# A nanobody against an MPN domain-containing protein

The target, an MPN domain-containing protein from Gammaproteobacteria: MYDYELTLPTAAKQILEKAAEILADTYLRGDTYANPDKVKEYLRFKLGGLERETFAVMLLDNQNRLIDYVELFYGTIDAASIYPREVVKLTLKENAAAVILAHNHPSGIAEPSQADKHITERLKQALALVDIRILDHIIIGEDSVSFAERGLL

The starting nanobody (VHH): QVQLVETGGGLVQPGGSLRLSCTASGFSISYHTTNWVRQAPGKGLEWLSSILPIEGETLYADSVKGRFTISRDNAKNTLYLQMNSLQPDDTAVYFCAKSNSLGNIEDFAYWGQGTQVTVSS

Computed backbone of the complex, before any changes:
């Protein structure tokens, strides 16, 4: 999984990245809560089709405008791979007021696992101590699943 | 503002070594993928190496694996490329670049101005 083929984008990946940037510039640099379907579409373009499980953070300001999108952890999403202290440090360095968490399931099945629920609760508790809101956690598979829509936050 | 500045290029004989540095400002290299890319005369951009955020997993193109080593010093916010066993076809302008995700050179958001490496007798 670490040869040059995994680090070189396909033509399809390049098209999806350009589409994601258009969505961000058009809809997400404004209030992201006004555009929940565009958030899911943006994340599908960024994370859809990746063979490697990837955990990303959308950093938002106090008006819920997208500051930046950062893929922070790679590999299986569990307590040993996801470090709340590093998410907290990133949010503080970027002056974020809120985040949307995201990751993909390479299997295609977007249903939240127990590990997904556990890490989301840990991150919520850690970020709450520094007054940073988690607005959602979105899982990208063949479909997208929102923790907020499922009442899991 | 985001800036990247490469240094350490120069003229070296075949078989020699160079260490390139890339000093970043405006962002922390520990939280973003940072990359080395080169452009040989008359050629396109060639991705060489990346170092991932946090744990610092390193990735290499096959053309440089075993000869080049990417590293970083988070306290100095500086990315390095140690290049050993240099050959004439390593002659290129070397760039460092910031990205927020793996893989697509065309989506690297910020680039340095580059440093020239020339390998010649």
């Amino acid at each position: 999984m670490y040869d040059y083929e995994l680090t070189l984008p396909t033509a399809a990946k390049q098209i999806l990245e350009k589409a994601a940037e258009i969505l961000a510039d058009t809809y997400l640099r404004g209030d992201t809560y006004a555009n929940p379907d565009k958030v899911k579409e943006y994340l599908r373009f960024k994370l859809g089709g990746l063979e490697r499980e990837t955990f990303a953070v959308m950093l938002l300001d106090n008006q819920n405008r997208l500051i930046d999108y950062v893929e922070l952890f790679y590999g299986t999403i569990d307590a040993a791979s996801i470090y709340p202290r590093e998410v907290v440090k990133l949010t503080l360095k970027e002056n974020a007021a809120a985040v949307i968490l995201a990751h993909n399931h390479p299997s295609g099945i977007a249903e939240p696992s127990q590990a997904d629920k556990h890490i989301t609760e840990r991150l919520k508790q850690a970020l709450a101590l520094v007054d940073i809101r988690i607005l959602d956690h979105i899982i990208i598979g063949e479909d997208s699943v929102s923790f907020a829509e499922r009442g899991l936050l | 503002q985001v800036q990247l500045v490469e240094t350490g290029g120069g003229l070296v004989q075949p078989g020699g070594s160079l260490r390139l540095s890339c000093t970043a400002s405006g962002f922390s290299i520990s939280y973003h993928t940072t990359n080395w890319v080169r452009q040989a005369p008359g050629k396109g951009l060639e991705w060489l190496s990346s170092i991932l955020p946090i744990e610092g997993e390193t990735l290499y193109a096959d053309s440089v694996k075993g000869r080049f080593t990417i590293s970083r010093d988070n306290a100095k916010n500086t990315l390095y490329l140690q290049m050993n066993s240099l050959q004439p076809d390593d002659t290129a302008v070397y760039f460092c670049a910031k990205s927020n995700s793996l893989g697509n050179i065309e989506d690297f958001a910020y680039w340095g101005q580059g440093t020239q490496v020339t390998v010649s007798s």

The site centred on the target's strand residues from Asp68 to Tyr74, which all three binding loops of the nanobody touched. CDR1 also met the target helix carrying Glu86, Lys89 and Leu90, CDR2 reached target Arg52 and Tyr83, and CDR3 approached the target's N-terminal region.

Residues are numbered sequentially along each chain, without an antibody numbering scheme. All structures and outcomes were computed, and none was measured by experiment. Each design was built on the running best, initially the starting nanobody.

## The central strand and the loops around it

The first design combined two CDR3 swaps, Leu102Thr and Asn104Ile. Leu102 had rested on target Tyr74, and Asn104 on target Pro9. The variant was predicted to bind less tightly than the running best. It could not be placed reliably on the target. Losing leucine's nonpolar contact with the ring may have mattered, but the two effects could not be separated.

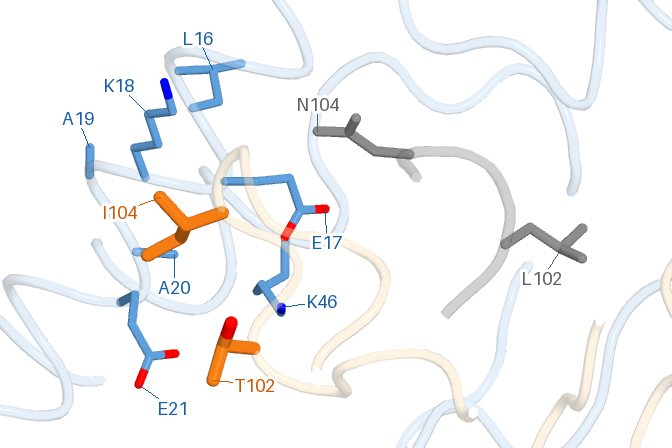
Leu102Thr and Asn104Ile overlaid on the earlier pose near target Glu17, Glu21 and Lys46, with old side chains gray, new ones orange and target residues blue. These views use one predicted model apiece and draw its polar contacts as dashes; a bond that most other predictions lack is treated as absent in the text.

The next design paired Asn100Gly with Asp107Ala in CDR3. Asn100 had hydrogen-bonded to target Asp68 and the backbone of Tyr69, and paired backbone to backbone with Glu71, while Asp107 lay near the like charge of target Glu17. Together the swaps compromised predicted affinity. No dependable pose emerged, and any relief of repulsion was perhaps outweighed by losing the asparagine's side-chain bonds.

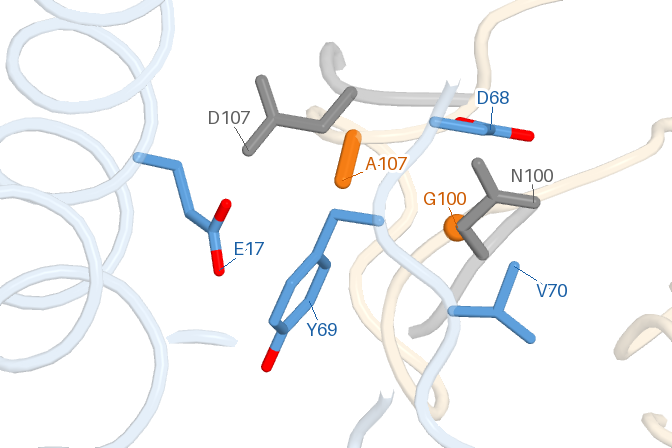
Asn100Gly and Asp107Ala overlaid on the earlier pose, with target Glu17, Asp68 and Tyr69.

Tyr31Lys in CDR1 came with Ser101Arg in CDR3. Tyr31 had hydrogen-bonded to target Glu86 and Lys89 and touched Leu90 and Lys93, while Ser101 lay against target Glu71. The pair produced a loss in computed binding. The new contacts were uncertain, though a lysine facing two target lysines could have been repelled.

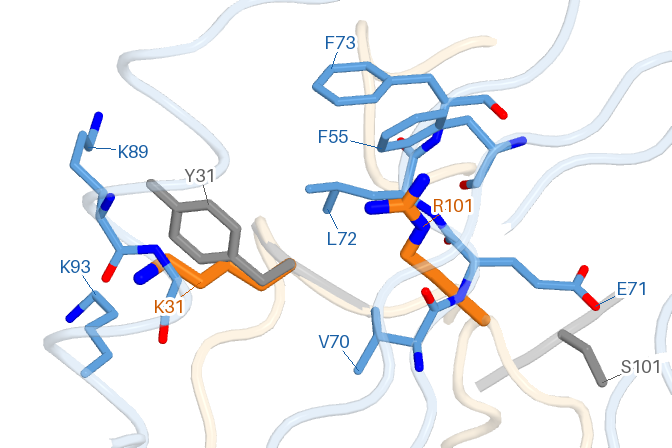
Tyr31Lys and Ser101Arg overlaid on the earlier pose, with target Glu71, Lys89, Leu90 and Lys93.

Glu57Trp and Asn100Trp replaced, respectively, CDR2's salt-bridge partner for target Arg52 and the CDR3 asparagine bonded to the strand. The modelled complex was weaker than that of the running best. Its geometry was unresolved. Either bulky ring could have spoiled a specific polar pairing.

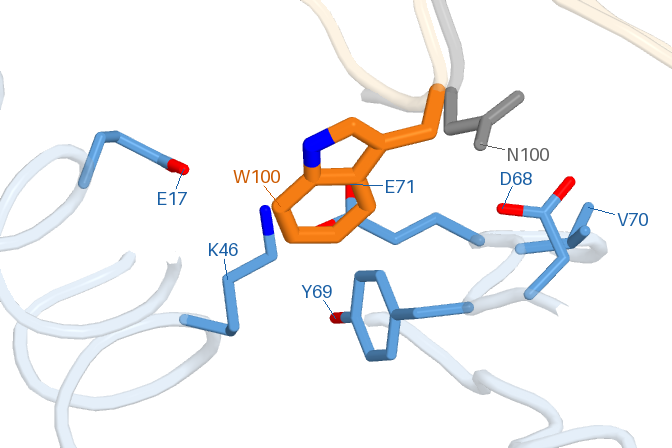
Asn100Trp overlaid on the earlier pose, with target Asp68, Tyr69, Val70 and Glu71.

Leu59Tyr changed a CDR2 residue that had no consistent contact with the target. Predicted affinity fell, and the starting nanobody remained the running best. The variant had no reliable pose, and the contacts did not explain the loss.

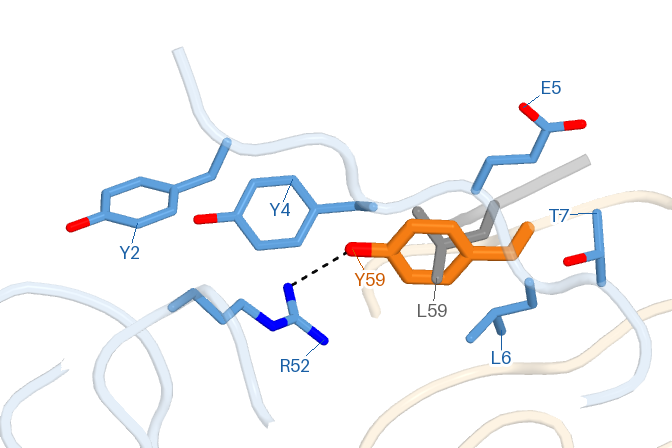
Leu59Tyr, with target Tyr2, Tyr4 and Arg52.

## The flanking helices and Arg52

Gly103Thr added a side chain where CDR3 had only grazed target Thr7, Leu8 and Pro9. It produced essentially no net change in predicted binding and was not kept. The threonine hydrogen-bonded to target Glu17 and the nanobody shifted, so the rearrangement may have offset the new bond.

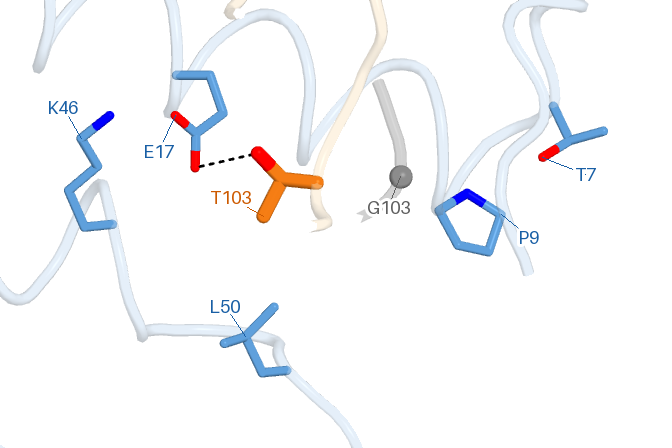
Gly103Thr, with target Thr7, Pro9 and Glu17.

Tyr31Phe removed the hydroxyl from the CDR1 residue that had hydrogen-bonded to target Glu86 and Lys89. This variant was predicted to bind more tightly and became the running best. The phenylalanine lost those bonds, stayed against target Lys89 and Leu90, and gained contact with Leu72. Two leucines and a lysine's aliphatic stem offer a largely nonpolar surface, which probably suited the plain ring better.

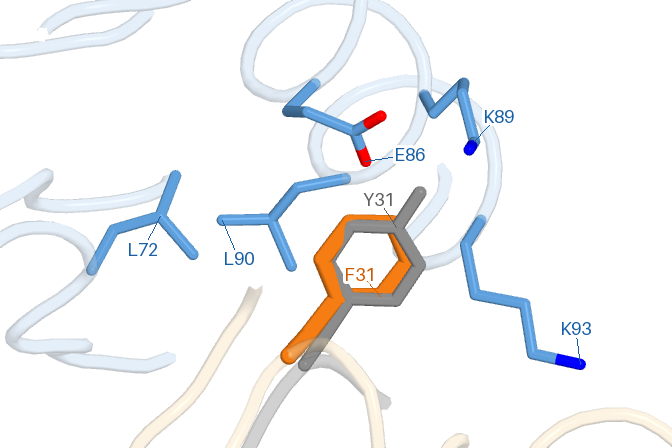
Tyr31Phe, with target Leu72, Glu86, Lys89 and Leu90.

With Phe31 carried forward, Glu57Val replaced the CDR2 carboxylate paired with target Arg52. Predicted affinity was severely compromised. No trustworthy pose remained. Valine cannot form a salt bridge, so this single swap suggested that the charge pair was important.

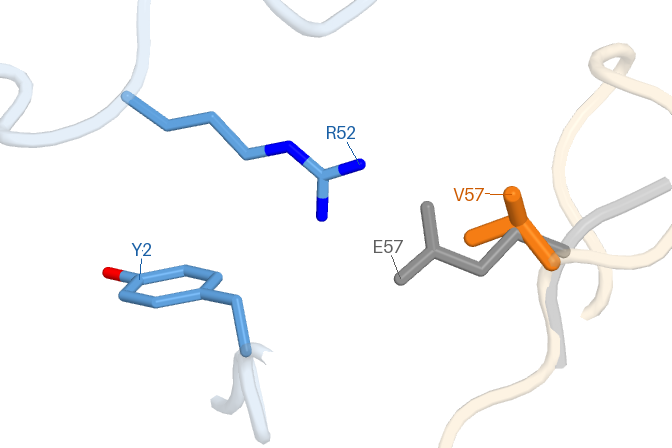
Glu57Val overlaid on the earlier pose, with target Tyr2 and Arg52.

## Around Tyr74 and the N-terminal region

Leu102Phe enlarged a CDR3 residue that, in the running best, touched target Tyr4 and Tyr74 and made a backbone hydrogen bond to Glu71. The swap produced a loss in modelled binding. The variant's placement was uncertain, but a rigid ring may have fitted these tyrosines less well than leucine did.

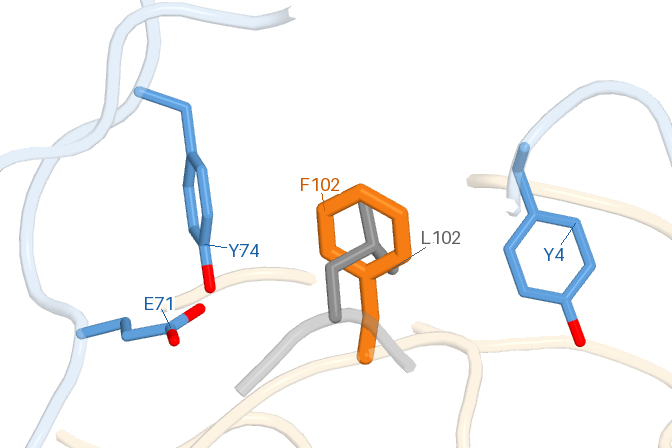
Leu102Phe, with target Tyr4, Glu71 and Tyr74.

Glu106Lys reversed the charge of a CDR3 residue hydrogen-bonded to target Gln14. The variant was expected to bind about as tightly as the running best and was set aside. The lysine found no lasting partner, while binder Asn100 gained contact with target Val70. The bond to Gln14 was apparently dispensable or compensated.

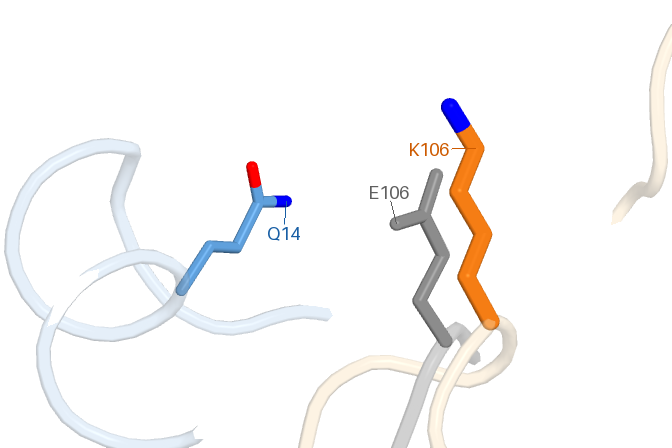
Glu106Lys, with target Gln14.

Asn104His put a ring where CDR3 had only brushed target Lys13 and Gln14. Computed affinity dropped sharply. No clear pose was found, and the asparagine's faint contacts did not explain so large a loss, although the ring may have been hard to accommodate.

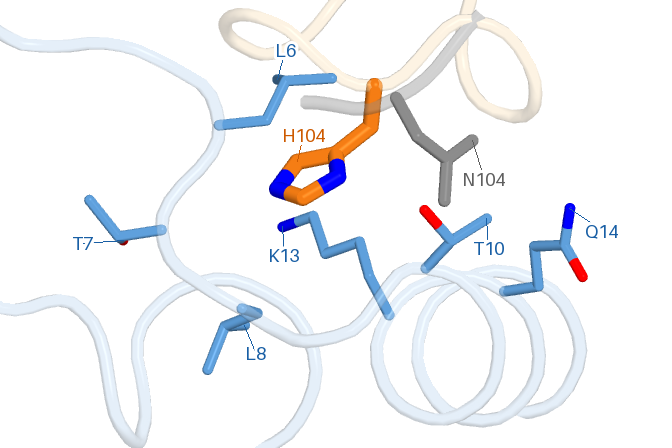
Asn104His overlaid on the earlier pose, with target Thr10, Lys13 and Gln14.

## The patches at Leu90 and Gln14

Phe31Val shortened the CDR1 side chain lying against target Leu72, Lys89 and Leu90. It produced a large loss in predicted binding. The new contacts could not be assigned. Nonpolar character alone seemed insufficient, with valine probably too short to span the patch.

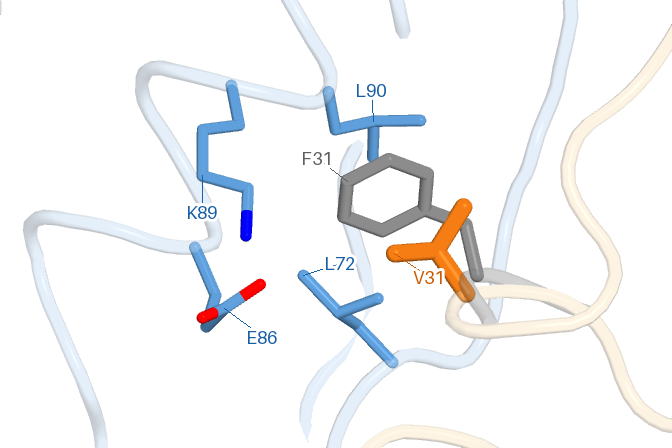
Phe31Val overlaid on the earlier pose, with target Leu72, Lys89 and Leu90.

Asn104Val returned to the CDR3 position that skimmed target Lys13 and Gln14. The modelled complex was tighter, and this design, carrying Phe31 and Val104, became the running best. The valine settled against target Gln14, and binder Leu102 gained contact with target Glu5. A compact nonpolar group plausibly fitted the helix surface better than asparagine or histidine. The similar isoleucine had appeared in a weaker design, but only alongside Leu102Thr.

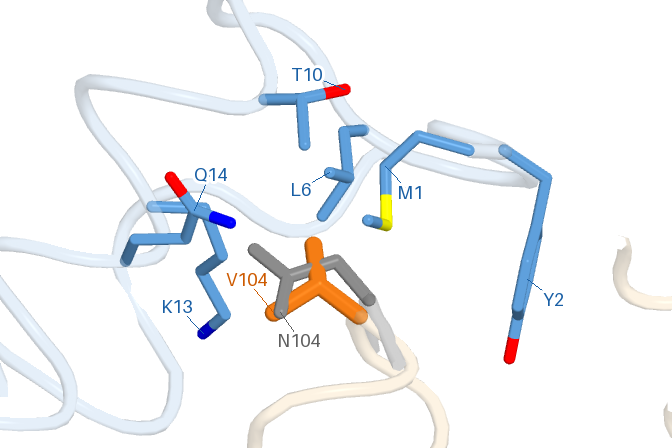
Asn104Val, with target Thr10, Lys13 and Gln14.

Phe31Leu and Asn100His together altered the CDR1 ring on target Leu72, Lys89 and Leu90 and the CDR3 amide bonded to target Asp68 and Tyr69. Predicted affinity was greatly reduced. There was no convincing pose. A less complete fit at position 31, disrupted hydrogen bonds at position 100, or both could have been responsible.

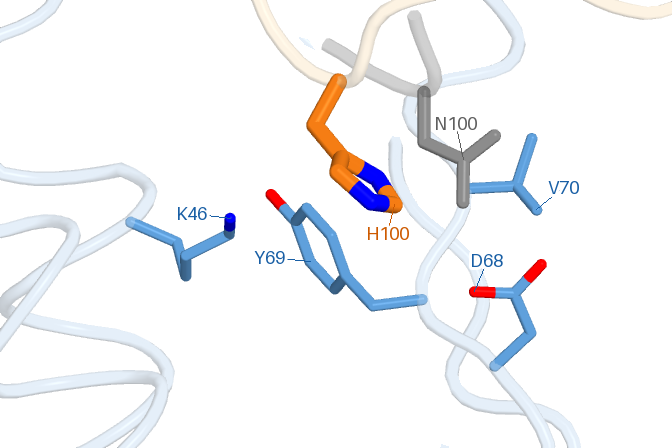
Asn100His overlaid on the earlier pose, with target Asp68, Tyr69 and Val70.

## From the target's N terminus to Val70 and Glu71

Ile105Tyr changed a CDR3 residue that touched target Met1. The swap produced a steep loss in computed binding. The variant could not be positioned with confidence, and the old contact offered little explanation. The larger side chain may have disturbed the loop's shape.

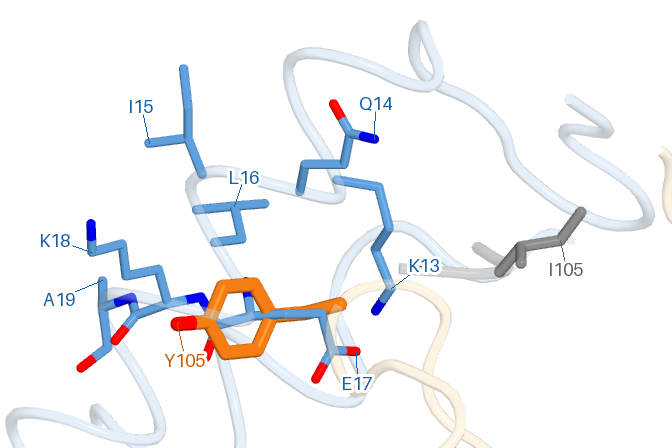
Ile105Tyr overlaid on the earlier pose, with target Lys13, Gln14, Glu17 and Lys18.

Ser101His enlarged the small CDR3 residue beside target Glu71. The variant was predicted to bind less tightly than the running best. The histidine hydrogen-bonded to target Glu71 and touched Glu17 and Leu50, but the nanobody moved. Binder Leu102 lost its contact with target Glu5 and its backbone bond to Glu71, and binder Val104 left target Gln14. The local gains apparently cost more elsewhere along the loop.

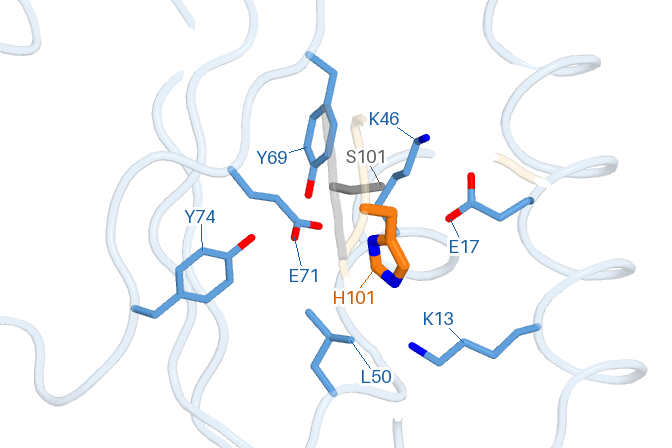
Ser101His, with target Glu17, Leu50 and Glu71.

His32Tyr in CDR1 was combined with Ala109Asn in CDR3. His32 had leaned on target Val70, whereas Ala109 had no regular partner on the target. Predicted affinity was greatly improved, and both swaps were kept. Tyr32 retained the Val70 contact and added a hydrogen bond to target Glu94, while Asn109 made no stable contact. Tyrosine's longer reach offered a plausible reason, but neither swap was tried alone, so the gain belonged to the pair.

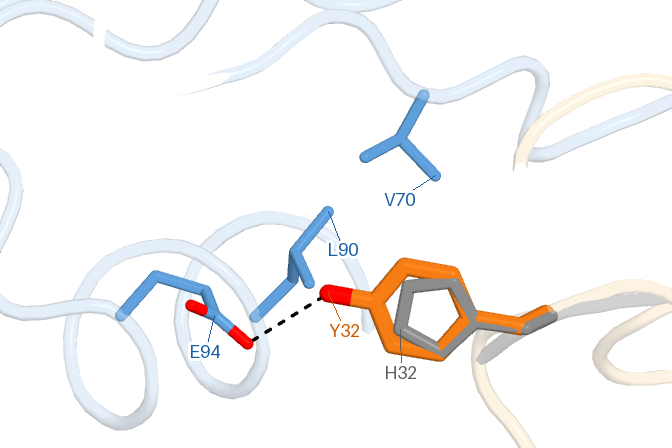
His32Tyr, with target Val70, Leu90 and Glu94.

## The whole interface

The best design overall carried Tyr31Phe, His32Tyr, Asn104Val and Ala109Asn. It was predicted to bind far more tightly than the start, and its interface was modelled with confidence.

Its sequence: QVQLVETGGGLVQPGGSLRLSCTASGFSISFYTTNWVRQAPGKGLEWLSSILPIEGETLYADSVKGRFTISRDNAKNTLYLQMNSLQPDDTAVYFCAKSNSLGVIEDFNYWGQGTQVTVSS

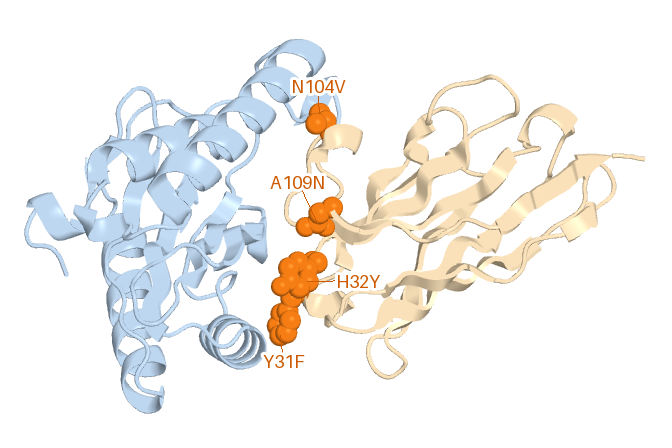
The final complex, with the target pale blue, the nanobody pale orange and the side chains that differ from the start as orange spheres.

In CDR1, the predictions favored two aromatic residues: phenylalanine at 31 against target Leu72, Lys89 and Leu90, and tyrosine at 32, tested only with Asn109, reaching target Val70 and Glu94. In CDR2 they favored an acidic residue at 57 opposite target Arg52. Binder Leu52, Pro53, Ile54 and Glu55 covered target Leu72 to Tyr74 and Tyr83, but were never varied.

In CDR3, the favored arrangement had Asn100 hydrogen-bonded to the target strand, a small Ser101, Leu102 on target Tyr74, and a compact Val104 against target Lys13 and Gln14. Threonine at 103 and lysine at 106 were tolerated without benefit.

The predictions argued against shrinking binder position 31, removing the charge at 57, or introducing rings at 59, 101, 102, 104 or 105. Every design that replaced Asn100 also fared worse, though each carried a second swap.